The binder covered an exposed β-strand edge on a hotdog domain-containing protein from Nocardiaceae, along with the neighbouring helix and loops.

Target sequence: MCSGDNGRRDLESAADGLRRLTDLLLRVTDDDGGPTAVADELDTIARMLDEQTDDETSGVRDPVSGKGNAIAPPIDMDIDDSGNVSATGLLGLPYQGPKTLVHGGMSALLLSHVLGAAGTVAGEHAVVQELSVRYHRPTPLFTPLEISASLTDPAGDHARGSIEVDGVTTVSAEARLALPPQQ

Starting binder, a 68-residue minibinder: MSDDDPTIKAEIEIEVEERDDGTYDVTVHIKPTGTNASPYAVERFLQFLALRVSDEVSELFVSLNGWP

Folding the sequences together gives this model.
């Protein structure tokens, strides 16, 4: 059974496919027979995957991150040596709130994730304990997002972050952080 | 032992602030008040609250600013 880098890349490609299917299904018209045929094909795929599943998987999936997690937006996140977090992404219809706009809760979840990442110690993200989210401008769908976060104090227990579109902040946030429970 | 399940409460504040150009910022503050919960449980509760209140906040934000 392949469980190395090739297996991970195949799973990430499948997750991308699921994301594309989700976007398409939100747009499909109720034509004669089309949606029923898709459901049958998807059921066939699900049964195939059932036969190949590992009895145990480790790790906790974050609903707003993970390239192998199809319900997470496909964001590319990087943390530099100073703890500054930068991320990019593009959100489609599954993340719509008001028409044509990113759902405010999704913005908050994305910011919570990158704020915790700013507090990473020894490979472990910090855990968000308080969150304030400020909505400045609408965040449009189908538009490149620049997402960033950094610590605001030397103790490492407070962070600030934002989502920008074309260099303009649409949403900003602050968080109080706790280190993950250690030994 | 049977008391291991924590109880978490939270305060949610929504603030509206007028900007210099006559439009409005809307801020949501979520402050959990549970004392015995693990940091992970607190974070998950914050995530749940942020997601659940967002429709009303988005509607308020759009309404206040007349966003097209």
């Amino acid at each position: 059974m392949c469980s190395g880098d090739n297996g991970r890349r195949d799973l990430e490609s499948a997750a991308d496919g699921l994301r594309r299917l989700t976007d398409l299904l939100l747009r499909v018209t109720d034509d004669d027979g089309g949606p029923t045929a898709v459901a049958d094909e998807l059921d066939t795929i699900a049964r195939m995957l059932d036969e190949q599943t590992d009895d145990e998987t480790s790790g906790v999936r974050d609903p707003v991150s993970g390239k192998g997690n199809a319900i997470a937006p496909p964001i590319d996140m990087d943390i530099d040596d100073s703890g500054n977090v930068s991320a990019t992404g593009l959100l489609g219809l599954p993340y719509q709130g008001p028409k044509t706009l990113v759902h405010g809760g999704m913005s908050a979840l994305l910011l919570s994730h990158v704020l915790g990442a700013a507090g990473t110690v020894a490979g472990e993200h910090a855990v968000v304990q308080e969150l304030s989210v400020r909505y400045h401008r609408p965040t449009p769908l189908f538009t490149p997002l620049e997402i960033s976060a950094s610590l605001t104090d030397p103790a490492g227990d407070h962070a600030r972050g934002s989502i920008e579109v074309d260099g303009v902040t649409t949403v900003s946030a602050e968080a109080r952080l706790a280190l993950p429970p250690q030994q | 032992m049977s008391d291991d399940d924590p109880t978490i409460k939270a305060e949610i504040e929504i603030e509206v602030e007028e900007r210099d150009d006559g439009t409005y910022d809307v801020t949501v503050h979520i402050k959990p008040t549970g004392t015995n919960a693990s940091p992970y449980a607190v974070e998950r509760f914050l995530q749940f609250l942020a997601l659940r209140v967002s429709d009303e906040v988005s509607e308020l934000f759009v309404s206040l600013n007349g966003w097209p």

The binder's second strand paired with the target's edge through backbone hydrogen bonds from Val26, Val28 and Ile30 to target Tyr135, Val133 and Leu131. Its helix lay alongside, running from target Val127 past Leu109 to Pro98 and Pro138.

All structures and binding effects described here were computed, and none was measured. Each mutant was built on the current lead, the best design up to that point, and its changes were kept only if it improved on that lead.

## Mutant 1

Glu43→Gln and Val57→Ala, both in the binder's helix, increased predicted affinity and gave a new lead. Gln43 shed a negative charge while keeping glutamate's packing on target Val127 and Val128 and its hydrogen bond to the Val128 backbone. Ala57 only grazed target Tyr135, where valine had packed, but binder Ser54 gained a backbone hydrogen bond to that tyrosine. The smaller side chain may have let the helix settle closer.

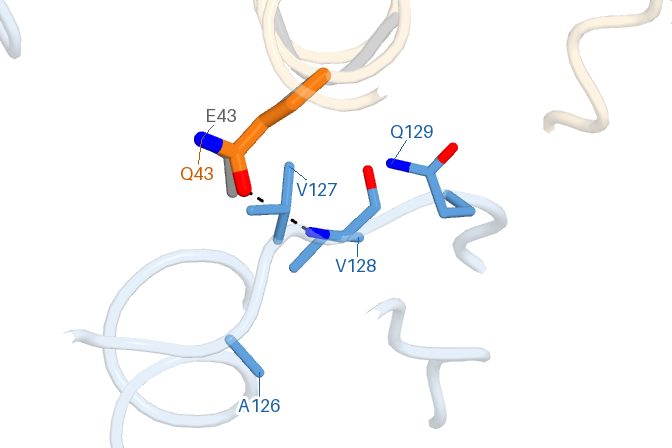
Glu43→Gln beside target Val127, Val128 and Gln129, with the old side chain gray, the new one orange and target residues blue. Here and below, any dashes link polar atoms that lie close in one sampled model; only those that persist from model to model count as bonds in the text.

## Mutant 2

Pro39→Arg with Leu46→Met was predicted to diminish binding sharply. At the start of the helix, Arg39 reached the backbone of target Ala178 and Leu179 but lost proline's backbone bond to Gln129. Met46 retained leucine's contacts with target Val128, Glu130 and Leu131, though not Gln129. Binder Gln43 also let go of target Val128, suggesting that this end of the helix had been unseated.

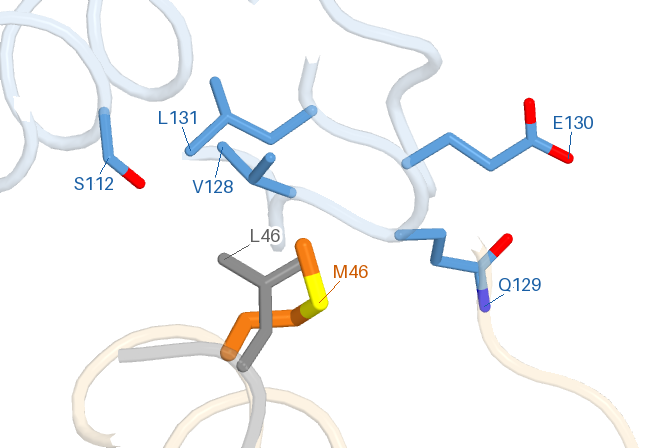
Leu46→Met against target Val128, Gln129, Glu130 and Leu131.

## Mutant 3

Gln47→Asp and Glu59→Arg left predicted affinity essentially unchanged. Asp47 still packed on target Leu109 and added a hydrogen bond to Ser112. Arg59 lay against target Gly97 and Pro98, whereas glutamate had only brushed Pro98. These extra contacts along the helix brought no net benefit.

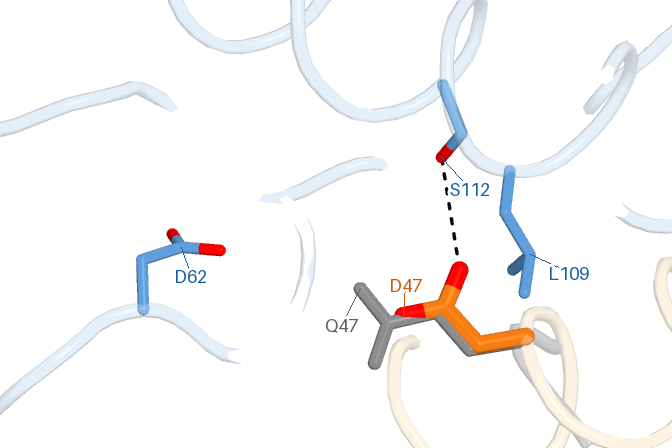
Gln47→Asp near target Leu109 and Ser112.

## Mutant 4

Tyr40→Phe together with Gln43→Phe was expected to hurt binding. Phe40 packed on target Val127 and Pro181 as tyrosine had. Phe43 covered target Val127 and Val128, but its ring could not replace the hydrogen bond to the Val128 backbone. Leaving that polar group without its partner was a plausible cost, although the missing hydroxyl at position 40 could also have mattered.

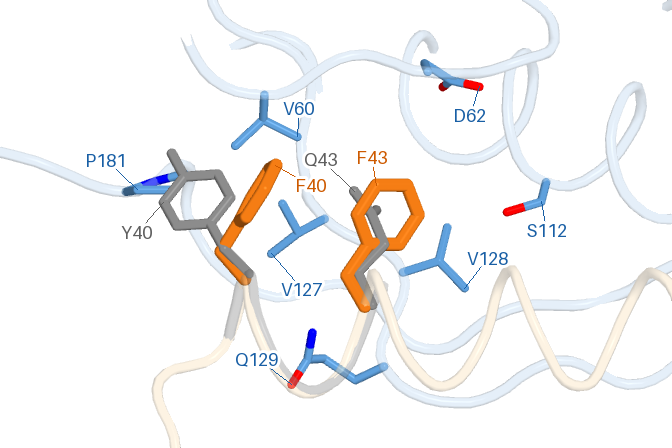
Tyr40→Phe and Gln43→Phe around target Val127, Val128 and Pro181.

## Mutant 5

With Pro39→Arg and Val62→Leu, predicted affinity increased, and this became the current lead. Near the end of the helix, valine had scarcely reached target Pro98 and Leu101; the longer leucine packed on both and on Pro138, a good match for this nonpolar patch. Arg39 kept the backbone bond to target Gln129 this time, adding packing on Ala178 and a hydrogen bond to the Leu179 backbone. Since mutant 2 also carried Arg39, its setback more likely involved Met46.

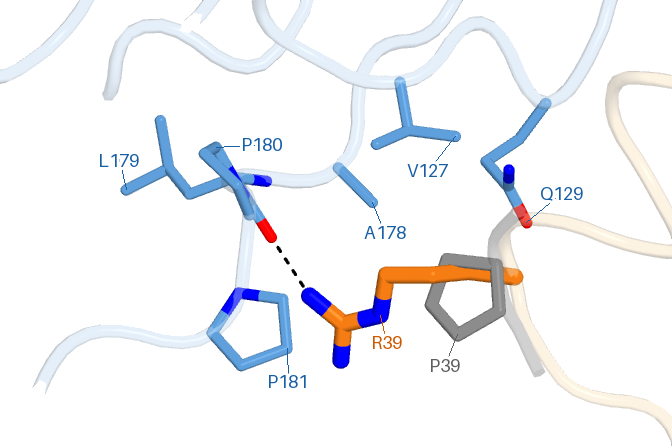
Pro39→Arg among target Val127, Gln129, Ala178 and Leu179.

## Mutant 6

Asp25→Met and Trp67→Met caused a large decrease in predicted affinity. On the pairing strand, Asp25 had formed a salt bridge with target Arg134 and a hydrogen bond to His136; uncharged methionine merely rested against them. In the binder's tail, Met67 kept tryptophan's contact with target Pro138 but lost Leu101. Either loss could have contributed, and a new salt bridge from binder Lys31 to target Glu130 did not compensate.

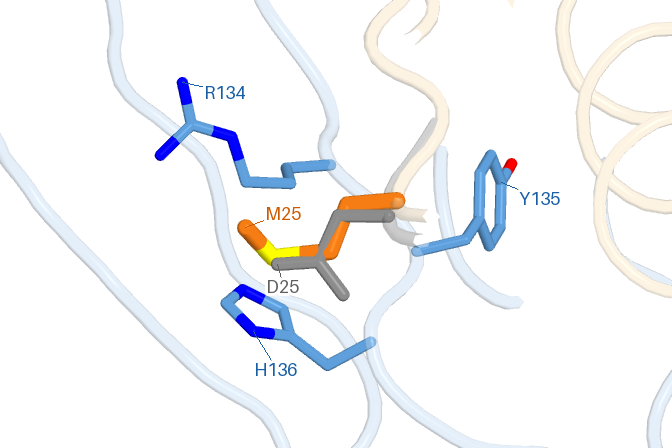
Asp25→Met beside target Arg134 and His136.

## Mutant 7

Val26→Ile plus Tyr40→Phe was predicted to diminish binding greatly. Ile26 preserved the backbone pairing with target Tyr135, while Phe40 stayed on Val127 but left Pro181. Binder Val28 and Ala57 also lost their packing on target Val133 and Tyr135. The larger isoleucine may have disturbed the fit of strand and helix, though these modest shifts did not clearly explain so large a drop.

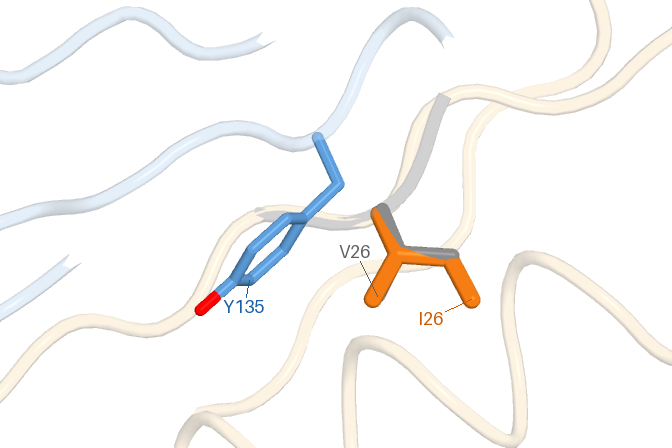
Val26→Ile next to target Tyr135.

## Mutant 8

Asp25→Arg and Leu46→Glu were expected to hurt binding severely. The complex could not be modelled reliably, so the new contacts were unknown. Judging from the lead, Arg25 would have put a positive charge beside target Arg134, and Glu46 a negative one in leucine's packed site near Leu131 and Glu130. Both looked chemically unfavorable.

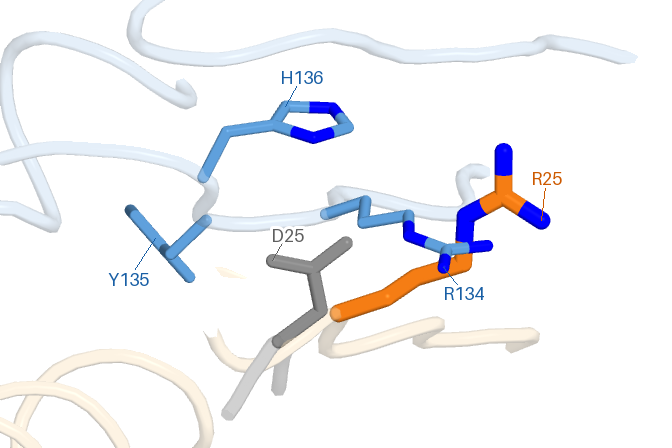
Asp25→Arg near target Arg134 and His136, with the mutant laid onto the earlier design's pose.

## Mutant 9

Leu51→Tyr and Ser54→Gly, midway along the helix, were predicted to boost binding and were carried forward in a new lead. Leucine had touched target Gly105 and Leu109, and the broader tyrosine ring extended this coverage to His103 and Met106. Glycine leaves an open surface on which a flat ring can lie, which may explain the fit over Gly105. Binder Gly54 kept the backbone bond to target Tyr135, and Tyr40 gained a hydrogen bond to target Glu124.

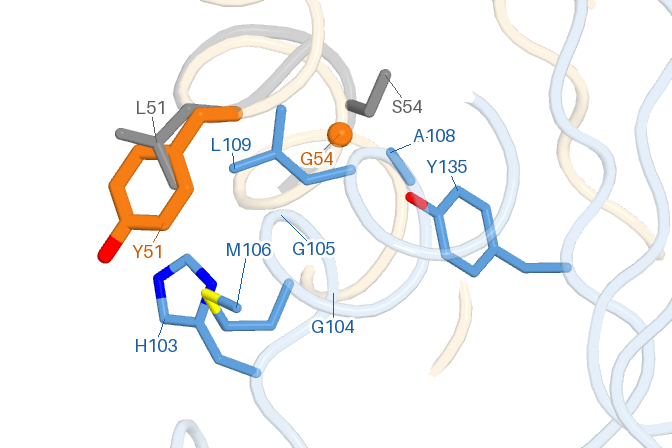
Leu51→Tyr and Ser54→Gly near target His103, Gly105, Met106, Leu109 and Tyr135.

## Mutant 10

After Val26→Gln and Tyr40→Trp, predicted affinity decreased steeply. Trp40 added packing on target Pro180 but lost the bond to Glu124. Gln26 maintained the backbone pairing, yet the packing on target Val133 and Tyr135 seen to go in mutant 7 went again, as did binder Asp25's bond to target His136. Position 26 might have had little room beyond valine, but both mutants also altered Tyr40.

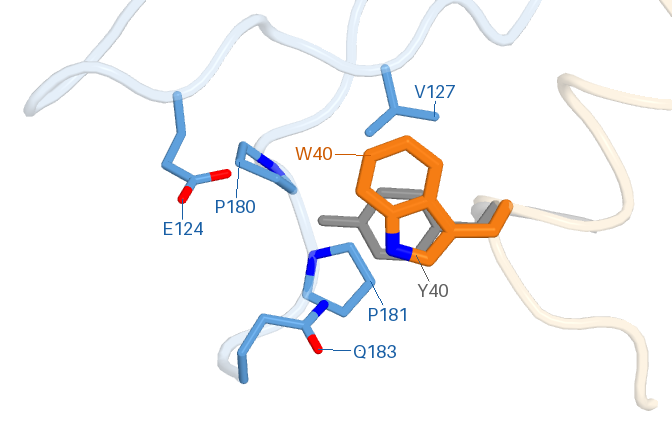
Tyr40→Trp near target Glu124, Val127, Pro180 and Pro181.

## Mutant 11

Lys31→Leu with Tyr51→Trp was expected to hurt binding badly. Leu31 still packed on target Glu130, but removed a positive charge beside that acid. Trp51 touched the same target residues as tyrosine, so its bulk bought no wider coverage. Farther off, binder Asp25 lost its bond to target His136 and Tyr40 left target Glu124 and Val127, hinting at a shifted pose without identifying the cause.

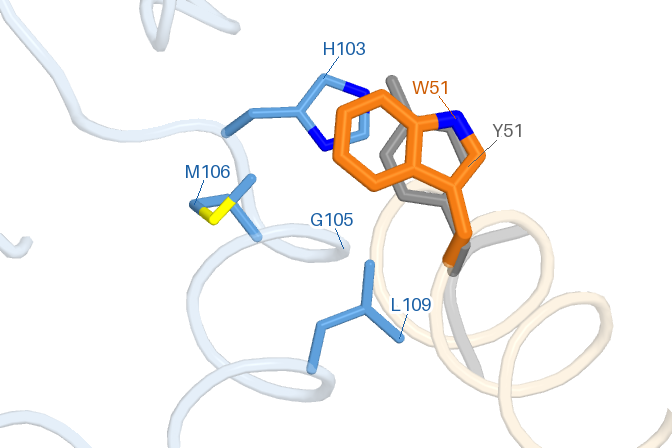
Tyr51→Trp over target His103, Gly105, Met106 and Leu109.

## Mutant 12

Pro32→Val and Glu59→Arg made no appreciable difference to predicted binding. Valine has the backbone NH that proline lacks, and Val32 extended the strand pairing to target Gln129. Arg59 again packed on target Pro98. These gains may have been offset by binder Arg39 losing its hold on target Gln129 and Ala178, and Tyr40 its bond to Glu124.

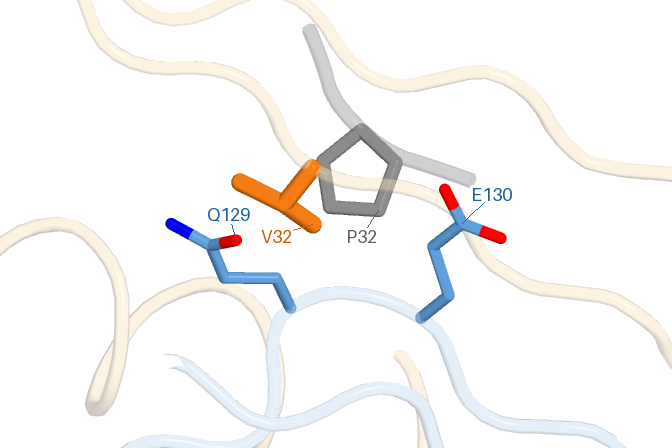
Pro32→Val beside target Gln129 and Glu130.

## Mutant 13

Thr27→Leu and Gly54→Trp decreased predicted affinity. Leu27 packed on target Arg134 as threonine had. Trp54 reached target Ala108, Leu131 and Val133, but binder Val28 lost target Val133, Tyr51 lost Met106, and His29 switched its hydrogen bond from Ser132 to Glu130. The large ring seemed to have made room for itself at its neighbours' expense.

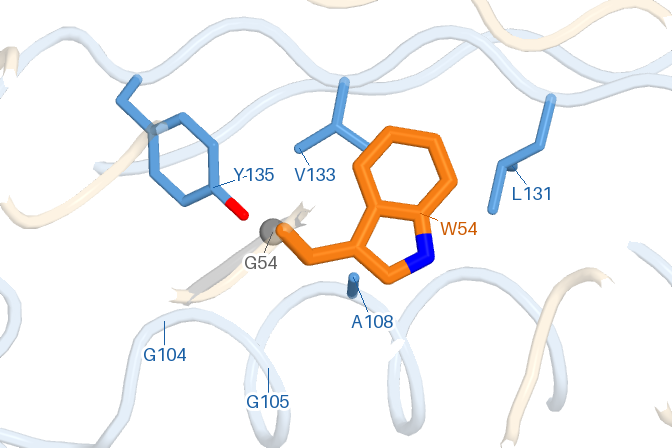
Gly54→Trp among target Ala108, Leu131, Val133 and Tyr135.

## Mutant 14

With Asp55→Asn and Ser58→Gln, predicted affinity held steady. Asn55 reproduced aspartate's packing and hydrogen bond with target His103, suggesting that the charge was dispensable. Gln58 stayed on target Tyr135 and reached Gly104 and the Val102 backbone, without an overall gain.

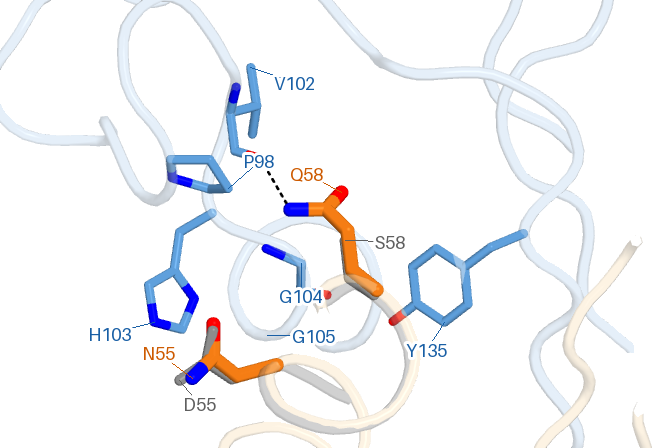
Asp55→Asn and Ser58→Gln near target Val102, His103, Gly104 and Tyr135.

## Mutant 15

Arg39→Pro and Gln43→Glu, both returns to starting residues, were predicted to leave binding about level. Pro39 gave up target Val127, Ala178 and Leu179, but touched Pro181 and kept the backbone bond to Gln129. Glu43 still bonded to the target Val128 backbone. This suggested that the earlier gains owed more to Ala57 and Leu62 than to their partner changes. Binder Tyr40's bond to target Glu124 again vanished without evident cost.

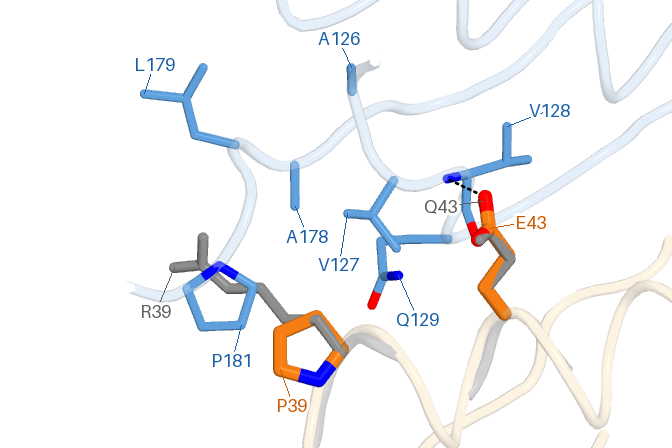
Arg39→Pro and Gln43→Glu near target Val127, Val128, Gln129 and Pro181.

## The final design

Mutant 9 was the best overall, carrying Pro39→Arg, Glu43→Gln, Leu51→Tyr, Ser54→Gly, Val57→Ala and Val62→Leu. Its predicted affinity was far higher than the starting binder's, and its interface was modelled with confidence.

Final sequence: MSDDDPTIKAEIEIEVEERDDGTYDVTVHIKPTGTNASRYAVQRFLQFLAYRVGDEASELFLSLNGWP

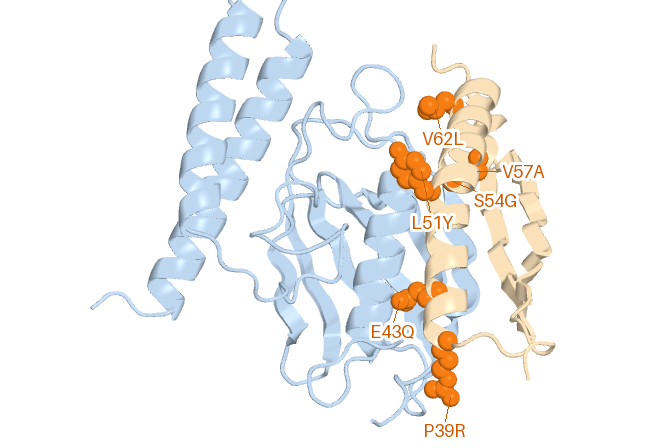
The whole final complex, with the target pale blue, the binder pale orange and side chains that differ from the start as orange spheres.

## What the predictions favored

Because changes came in pairs, preferences at single positions remained inferences. The predictions favored a binder strand paired with target Leu131, Val133 and Tyr135, with valine at binder position 26, an acid at 25 facing target Arg134, and lysine at 31 beside Glu130.

Along the binder's helix, they favored Tyr40 on target Val127 and Pro181, a hydrogen-bonding side chain at 43 for the Val128 backbone, and Leu46 against the strand edge. Tyrosine suited position 51 over target Gly105, small residues suited 54 and 57 near Tyr135, and Leu62 joined Phe61 and Trp67 on the patch around Pro138. Binder positions 32, 39, 47, 55, 58 and 59 appeared more tolerant.

The changes to avoid, on these predictions, were removing the acid at 25, replacing Val26, Tyr40 or Leu46, and introducing phenylalanine at 43 or tryptophan at 51 or 54. Added contacts were not enough on their own, particularly when existing ones were displaced.